The starting design is a 122-residue nanobody modelled against a largely helical surface of a Bacillaceae histidine kinase, possibly a single domain of it. All structures and outcomes here come from computation, and no affinity has been measured.

Target sequence: MEIKSILMSSENHNGWKIEDLLEQVIVEVSHKINKIINDPSPQAQLVVRNNLAIIEHLGAAEALQRSSYVVLDAMKPNEGPAGKPRIGK

Starting nanobody: QVQLVESGGGSVQAGGSLRLSCAASGSTFSSLAFGWYRQAPGKQRELVAAISSSGRPIYADFVKGRFTISRDNAKNTVYLQMNSLKPEDTAVYYCKAATDFDSLFGDGDTYWGQGTQVTVSS

A model of the two together, with the target as the first chain:
Amino acid sequence: MEIKSILMSSENHNGWKIEDLLEQVIVEVSHKINKIINDPSPQAQLVVRNNLAIIEHLGAAEALQRSSYVVLDAMKPNEGPAGKPRIGK
Amino acid sequence: QVQLVESGGGSVQAGGSLRLSCAASGSTFSSLAFGWYRQAPGKQRELVAAISSSGRPIYADFVKGRFTISRDNAKNTVYLQMNSLKPEDTAVYYCKAATDFDSLFGDGDTYWGQGTQVTVSS
């Protein structure tokens, strides 16, 4: 099965850094639940609870990625293409 | 066991600002998630804003950028900065703590303050 690449790499210079992608997903999930966060129905409350847990898991994943990046930066310069990180403008 | 004490409520005219504080006592502040809820007479208690243990906030849609939740782990305190207040914001405001972000919406392992009155006159 061929997997479409979305992450930044030598073969996908315009892709996302993992930590930035995770933060964007967290923001979008948060926005989605704002509309139903006070809906008293059991179905809406289950969705809210699940999405809050998802936000926590994604936040933990982002924290791990950023921790690894701090260590890797200390070991070598950040030299993406053209000597700078590839960040979409 | 966590105890929560709200302060900073009071009366203000529409368009004004208030900052609510929720001081937490107990040994686990930095691991807790917090929420601000409000209840107007004759209405159900509703979430205003919540903040995870890592500082990630969420807001009810009606806030529309007017309120900001924050936490100061060094002072064991959660804040709600309320700007552009409207008469519709008149309510008793409650602080809630929970062991997880999603647990704010459950009944286990949660703690409530006694509330602070906010009154916004036109």

Numbering is sequential along each chain. In the binder's CDR2, S52 hydrogen-bonds to target E56, R56 forms salt bridges with target E23 and E62, and I58 rests on target I37 and L52. In CDR3, F101, D102 and F105 cover a patch around target R49 and L52. Framework residues L47 and D61 make backbone hydrogen bonds to target N38 and N34, respectively. Mutations always refer to the binder, and this design is the first lead.

## Candidate 1

S52Y+R56L replaces the serine bonded to target E56 and the arginine paired with target E23 and E62. Computed binding falls sharply. No reliable pose emerges, perhaps because leucine cannot satisfy the acids and tyrosine needs more room than serine.

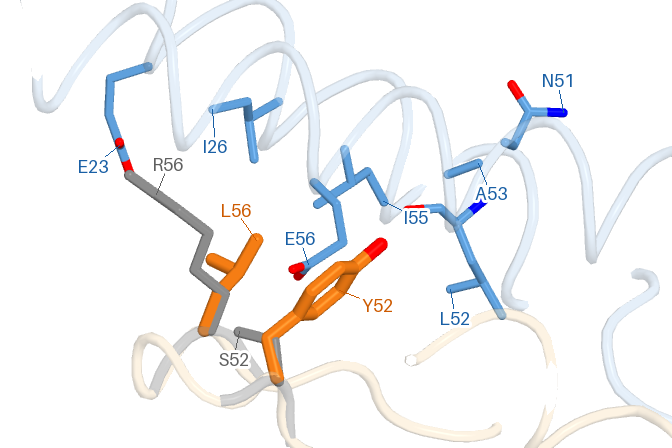
S52Y+R56L overlaid on the earlier pose near target E23, I26 and E56, with old side chains gray, new ones orange and target residues blue. These views use one predicted model apiece and draw its polar contacts as dashes; the text goes by what most predictions agree on, which may be fewer bonds.

## Candidate 2

S52P+R56M alters the same two polar contacts. It ranks far lower, with no dependable placement. Neither new side chain donates hydrogen bonds, which may leave the target's glutamates without partners.

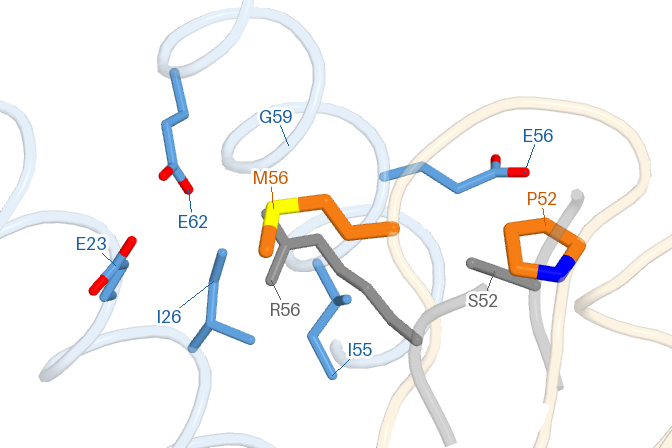
S52P+R56M near target E23, E56 and E62.

## Candidate 3

F101Y+D102F changes a ring lying on target L52 and E56 and an aspartate against target R49. The pair is predicted to be harmful. The pose is uncertain, so contacts cannot explain the loss.

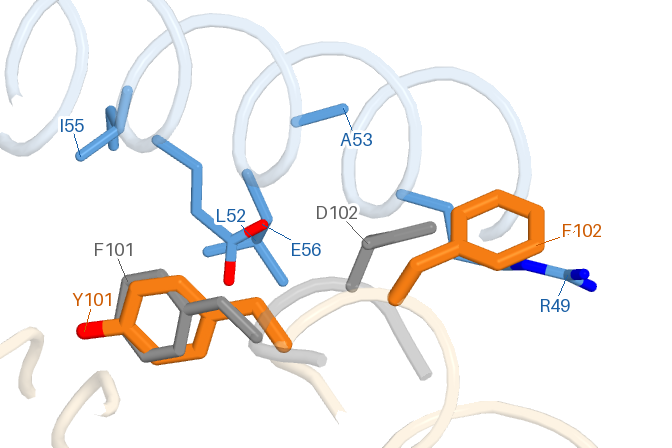
F101Y+D102F near target R49, L52 and E56.

## Candidate 4

S54A+S103Y replaces one serine that grazes target E56 and another with no stable contact. The candidate is greatly inferior by the score. It has no trustworthy pose, and the cause is unclear.

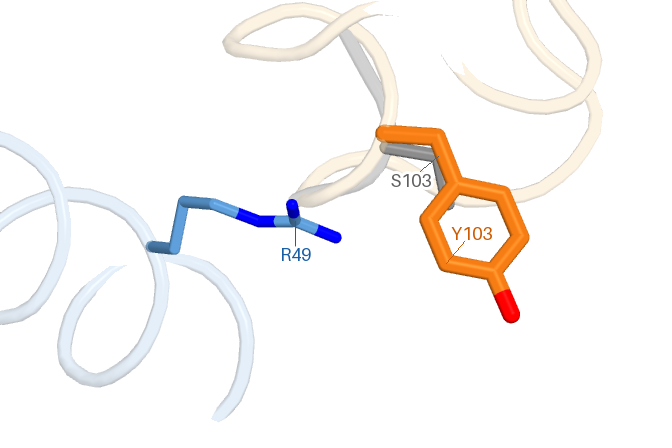
S103Y overlaid on the earlier pose near target R49.

## Candidate 5

D102Y+G106P changes an aspartate resting on target R49 and a glycine just brushing it. The pair is predicted to be harmless, without displacing the current lead. Both new residues touch R49, and the tyrosine adds target A53, suggesting that position 102 does not need its charge.

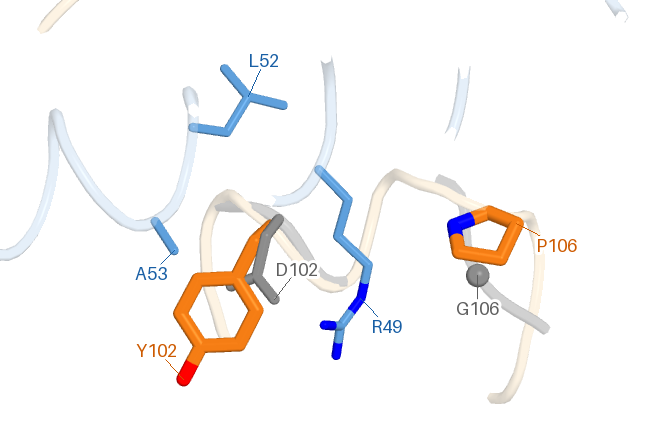
D102Y+G106P near target R49, L52 and A53.

## Candidate 6

S52N+S54N replaces the serine bonded to target E56 and the one grazing it. Computed binding is about level, so the current lead stays. Binder N52 retains the hydrogen bond, plausibly explaining the tolerance, while N54 finds no lasting partner.

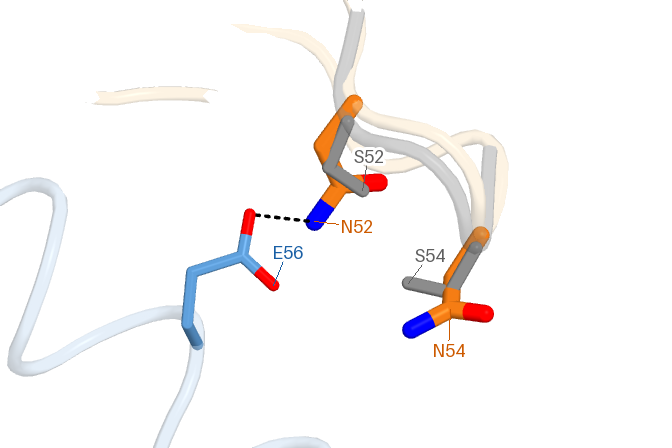
S52N+S54N beside target E56.

## Candidate 7

S54R+D100N changes that grazing serine and an aspartate without steady target contact. It ranks higher and becomes the current lead. Binder R54 now lies on target G59 and A60, whereas N100 remains unengaged. The added packing may help, as may a more positive charge near an acidic surface.

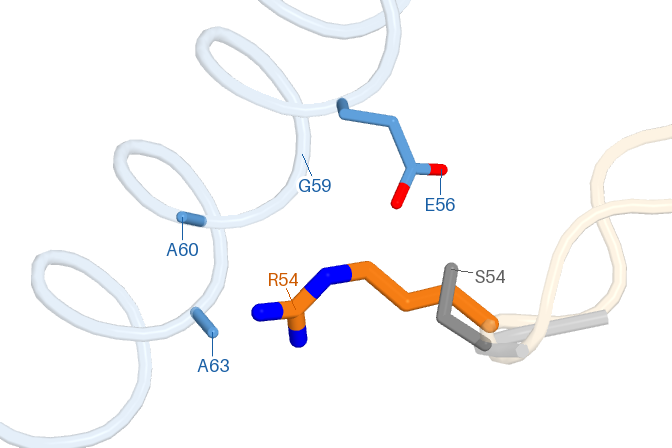
S54R near target E56, G59, A60 and A63.

## Candidate 8

S53N+R54I alters a serine at the edge of target E56 and the arginine on target G59 and A60. Computed binding drops steeply, and the pose becomes unreliable. Short, branched isoleucine may lack arginine's reach, although N53 could also be responsible.

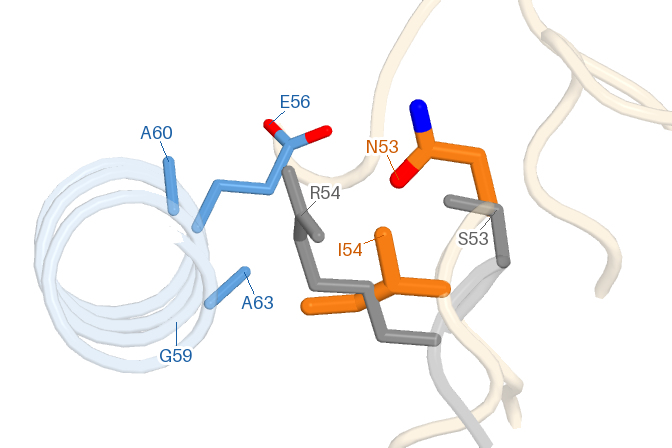
S53N+R54I near target E56, G59 and A60.

## Candidate 9

R54Y+F101M replaces the same arginine and the ring covering target L52, I55 and E56. This is predicted to be very harmful. No credible pose results, and the cost of disturbing each packing site cannot be separated.

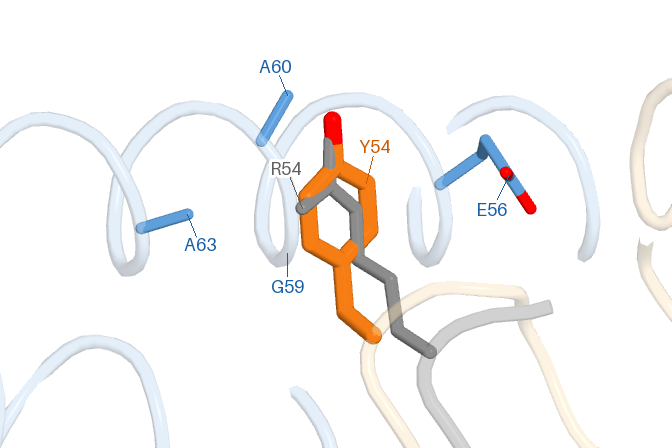
R54Y near target G59, A60 and A63.

## Candidate 10

R56H+D102P changes the arginine contacting target E23, E62 and I26, and the aspartate now against target R49, L52 and A53. Computed binding goes up, making this the current lead. Binder H56 hydrogen-bonds to E23 and packs against target I26 and I55, while P102 sits on L52 and A53. Binder I58 also gains target I33, and F101 a backbone hydrogen bond to target E56. Closer packing and a stiffer loop may outweigh the lost salt bridges.

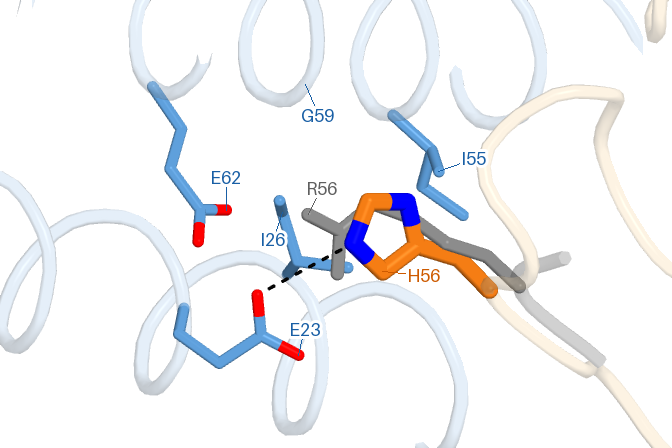
R56H near target E23, I26, I55 and E62.

## Candidate 11

Y59L+P102H replaces a tyrosine lightly touching target N34 and the proline on target L52 and A53. It is inferior by the score. The binder's L59 makes a backbone hydrogen bond to N34, and its H102 adds target R49 and a hydrogen bond to target E56. However, binder H56 leaves target I55 and D61 loses its backbone bond to N34, so local gains may cost fit elsewhere.

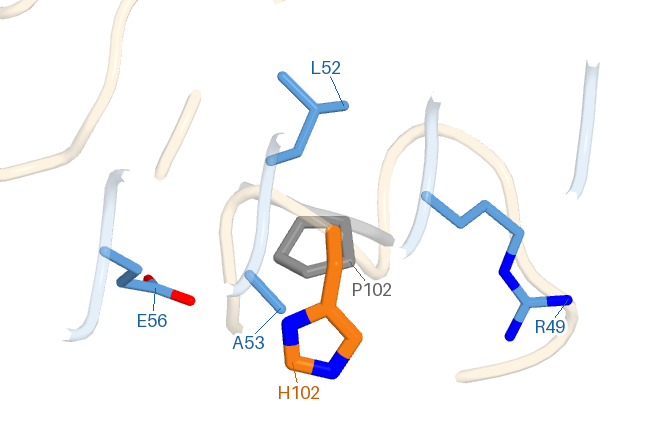
P102H near target R49, L52, A53 and E56.

## Candidate 12

H56P+N100R changes the histidine on target E23, I26 and I55 and an asparagine skimming target E56. It ranks much lower. Binder R100 forms a salt bridge with E56, but P56 touches only target I26 and V27. Binder R54 loses target A60, and I58 loses target I33 and L52, suggesting that CDR2 is dislodged.

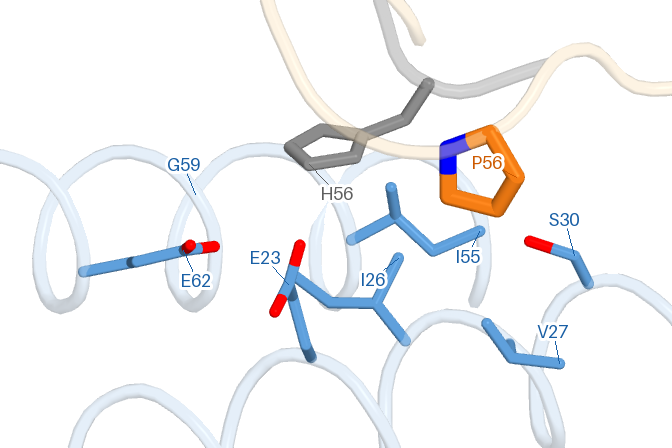
H56P near target E23, I26, V27 and I55.

## Candidate 13

I58W+P102W enlarges the isoleucine among target S30, I33, I37 and L52 and the proline on target L52 and A53. Computed binding goes far down, with no settled pose. Tryptophan may be too bulky at one or both sites.

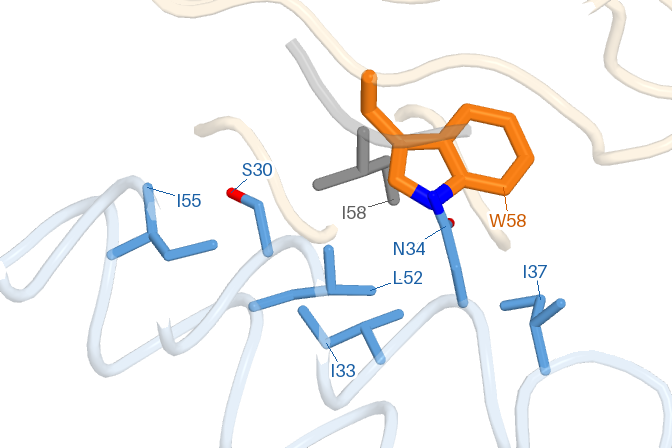
I58W near target S30, I33, I37 and L52.

## Candidate 14

Y59S+P102A shrinks the tyrosine near target N34 and the proline on target L52 and A53. The pair is predicted to be harmful. Binder S59 still grazes N34, while A102 contacts only target R49. Lost proline packing or rigidity could explain this, though position 59 changes too.

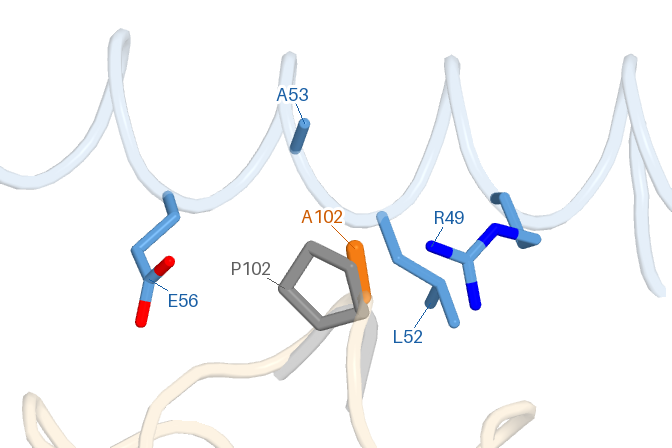
P102A near target R49, L52 and A53.

## Candidate 15

I58E+F101A replaces two hydrophobic residues flanking target L52, the phenylalanine also covering target I55 and E56. The result is far inferior by the score and cannot be placed reliably. Burying a charge and removing a ring probably both suit this nonpolar patch poorly.

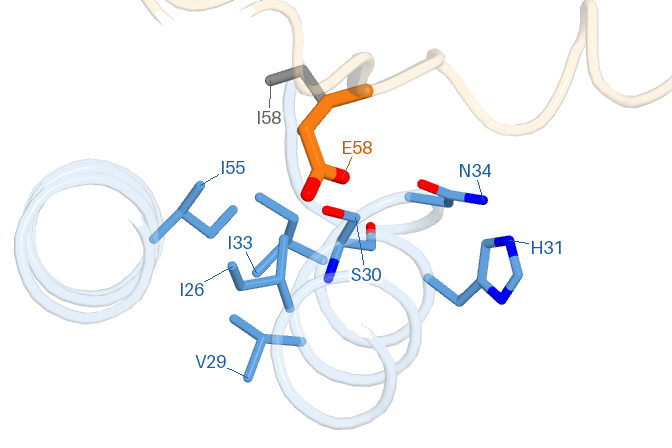
I58E overlaid on the earlier pose near target S30, I33 and I55.

## Candidate 16

R54G+H56R removes the side chain on target G59 and A60 and replaces the histidine bonded to target E23. It ranks lower. Binder R56 regains salt bridges to target E23 and E62 and retains target I26 and I55, but G54 has no stable contact. The restored bridges apparently do not compensate for the loss at position 54.

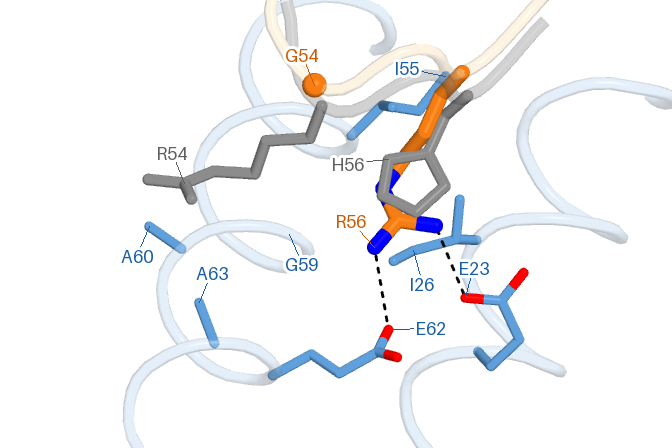
R54G+H56R near target E23, G59, A60 and E62.

## Candidate 17

H56M+F101M replaces two rings that share target I55, the histidine also bonding to target E23. Computed binding declines heavily. Binder M56 keeps its packing but loses that bond, and M101 no longer reaches I55. Binder I58 loses target I33, and D61 its salt bridge with target K35. Flexible methionines may hold this interface less well than rings.

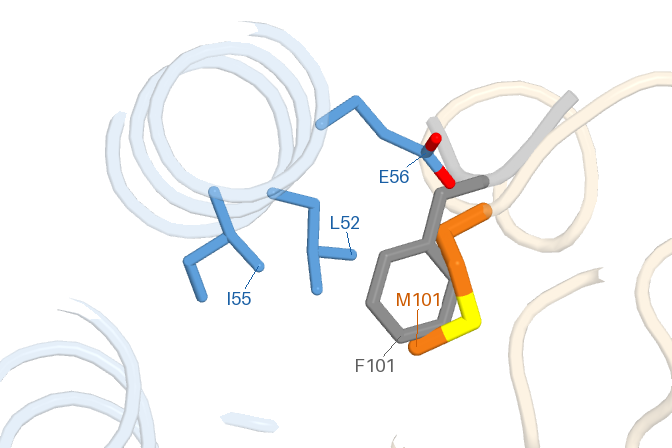
F101M near target L52, I55 and E56.

## Candidate 18

I58V+F105L trims the isoleucine on target S30, I33, I37 and L52 and the phenylalanine on target I37, V48, R49 and L52. The pair is predicted to be helpful and is carried forward. Binder V58 gives up I33 and L105 gives up I37, with their other contacts intact. Smaller side chains may fit more comfortably, though contacts alone do not explain the gain.

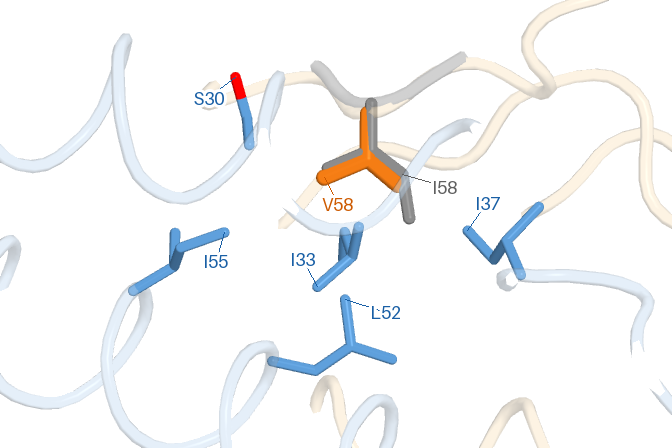
I58V near target S30, I33, I37 and L52.

## What the predictions favor

Candidate 18 is the best design overall. It carries S54R+R56H+I58V+D100N+D102P+F105L, ranks far higher than the start and has a confidently predicted interface.

Final nanobody: QVQLVESGGGSVQAGGSLRLSCAASGSTFSSLAFGWYRQAPGKQRELVAAISSRGHPVYADFVKGRFTISRDNAKNTVYLQMNSLKPEDTAVYYCKAATNFPSLLGDGDTYWGQGTQVTVSS

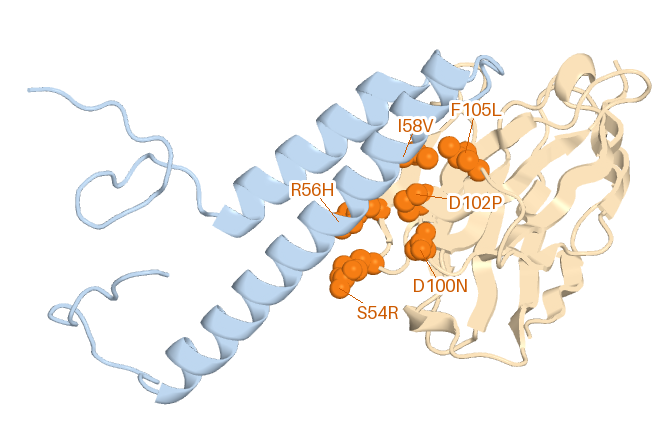
The final complex, with the target pale blue, the binder pale orange and side chains that differ from the start as orange spheres.

Because every candidate changes two residues, individual preferences remain inferences. The predictions favor a hydrophobic center around target L52: a compact aliphatic residue at binder 58, phenylalanine at 101, proline at 102 and leucine at 105. Around it, they favor arginine at binder 54 over target G59 and A60, and histidine at 56 to bond with target E23 while covering I26 and I55. Binder 52 tolerates serine or asparagine, both small and polar. The unchanged framework residues L47 and D61 hold the target's N34 to N38 stretch.

The predictions disfavor pairs that put great bulk or charge at binder 58, replace F101, or remove the hydrogen-bonding side chain at 56. They also caution against gaining a polar contact at the expense of neighboring packing.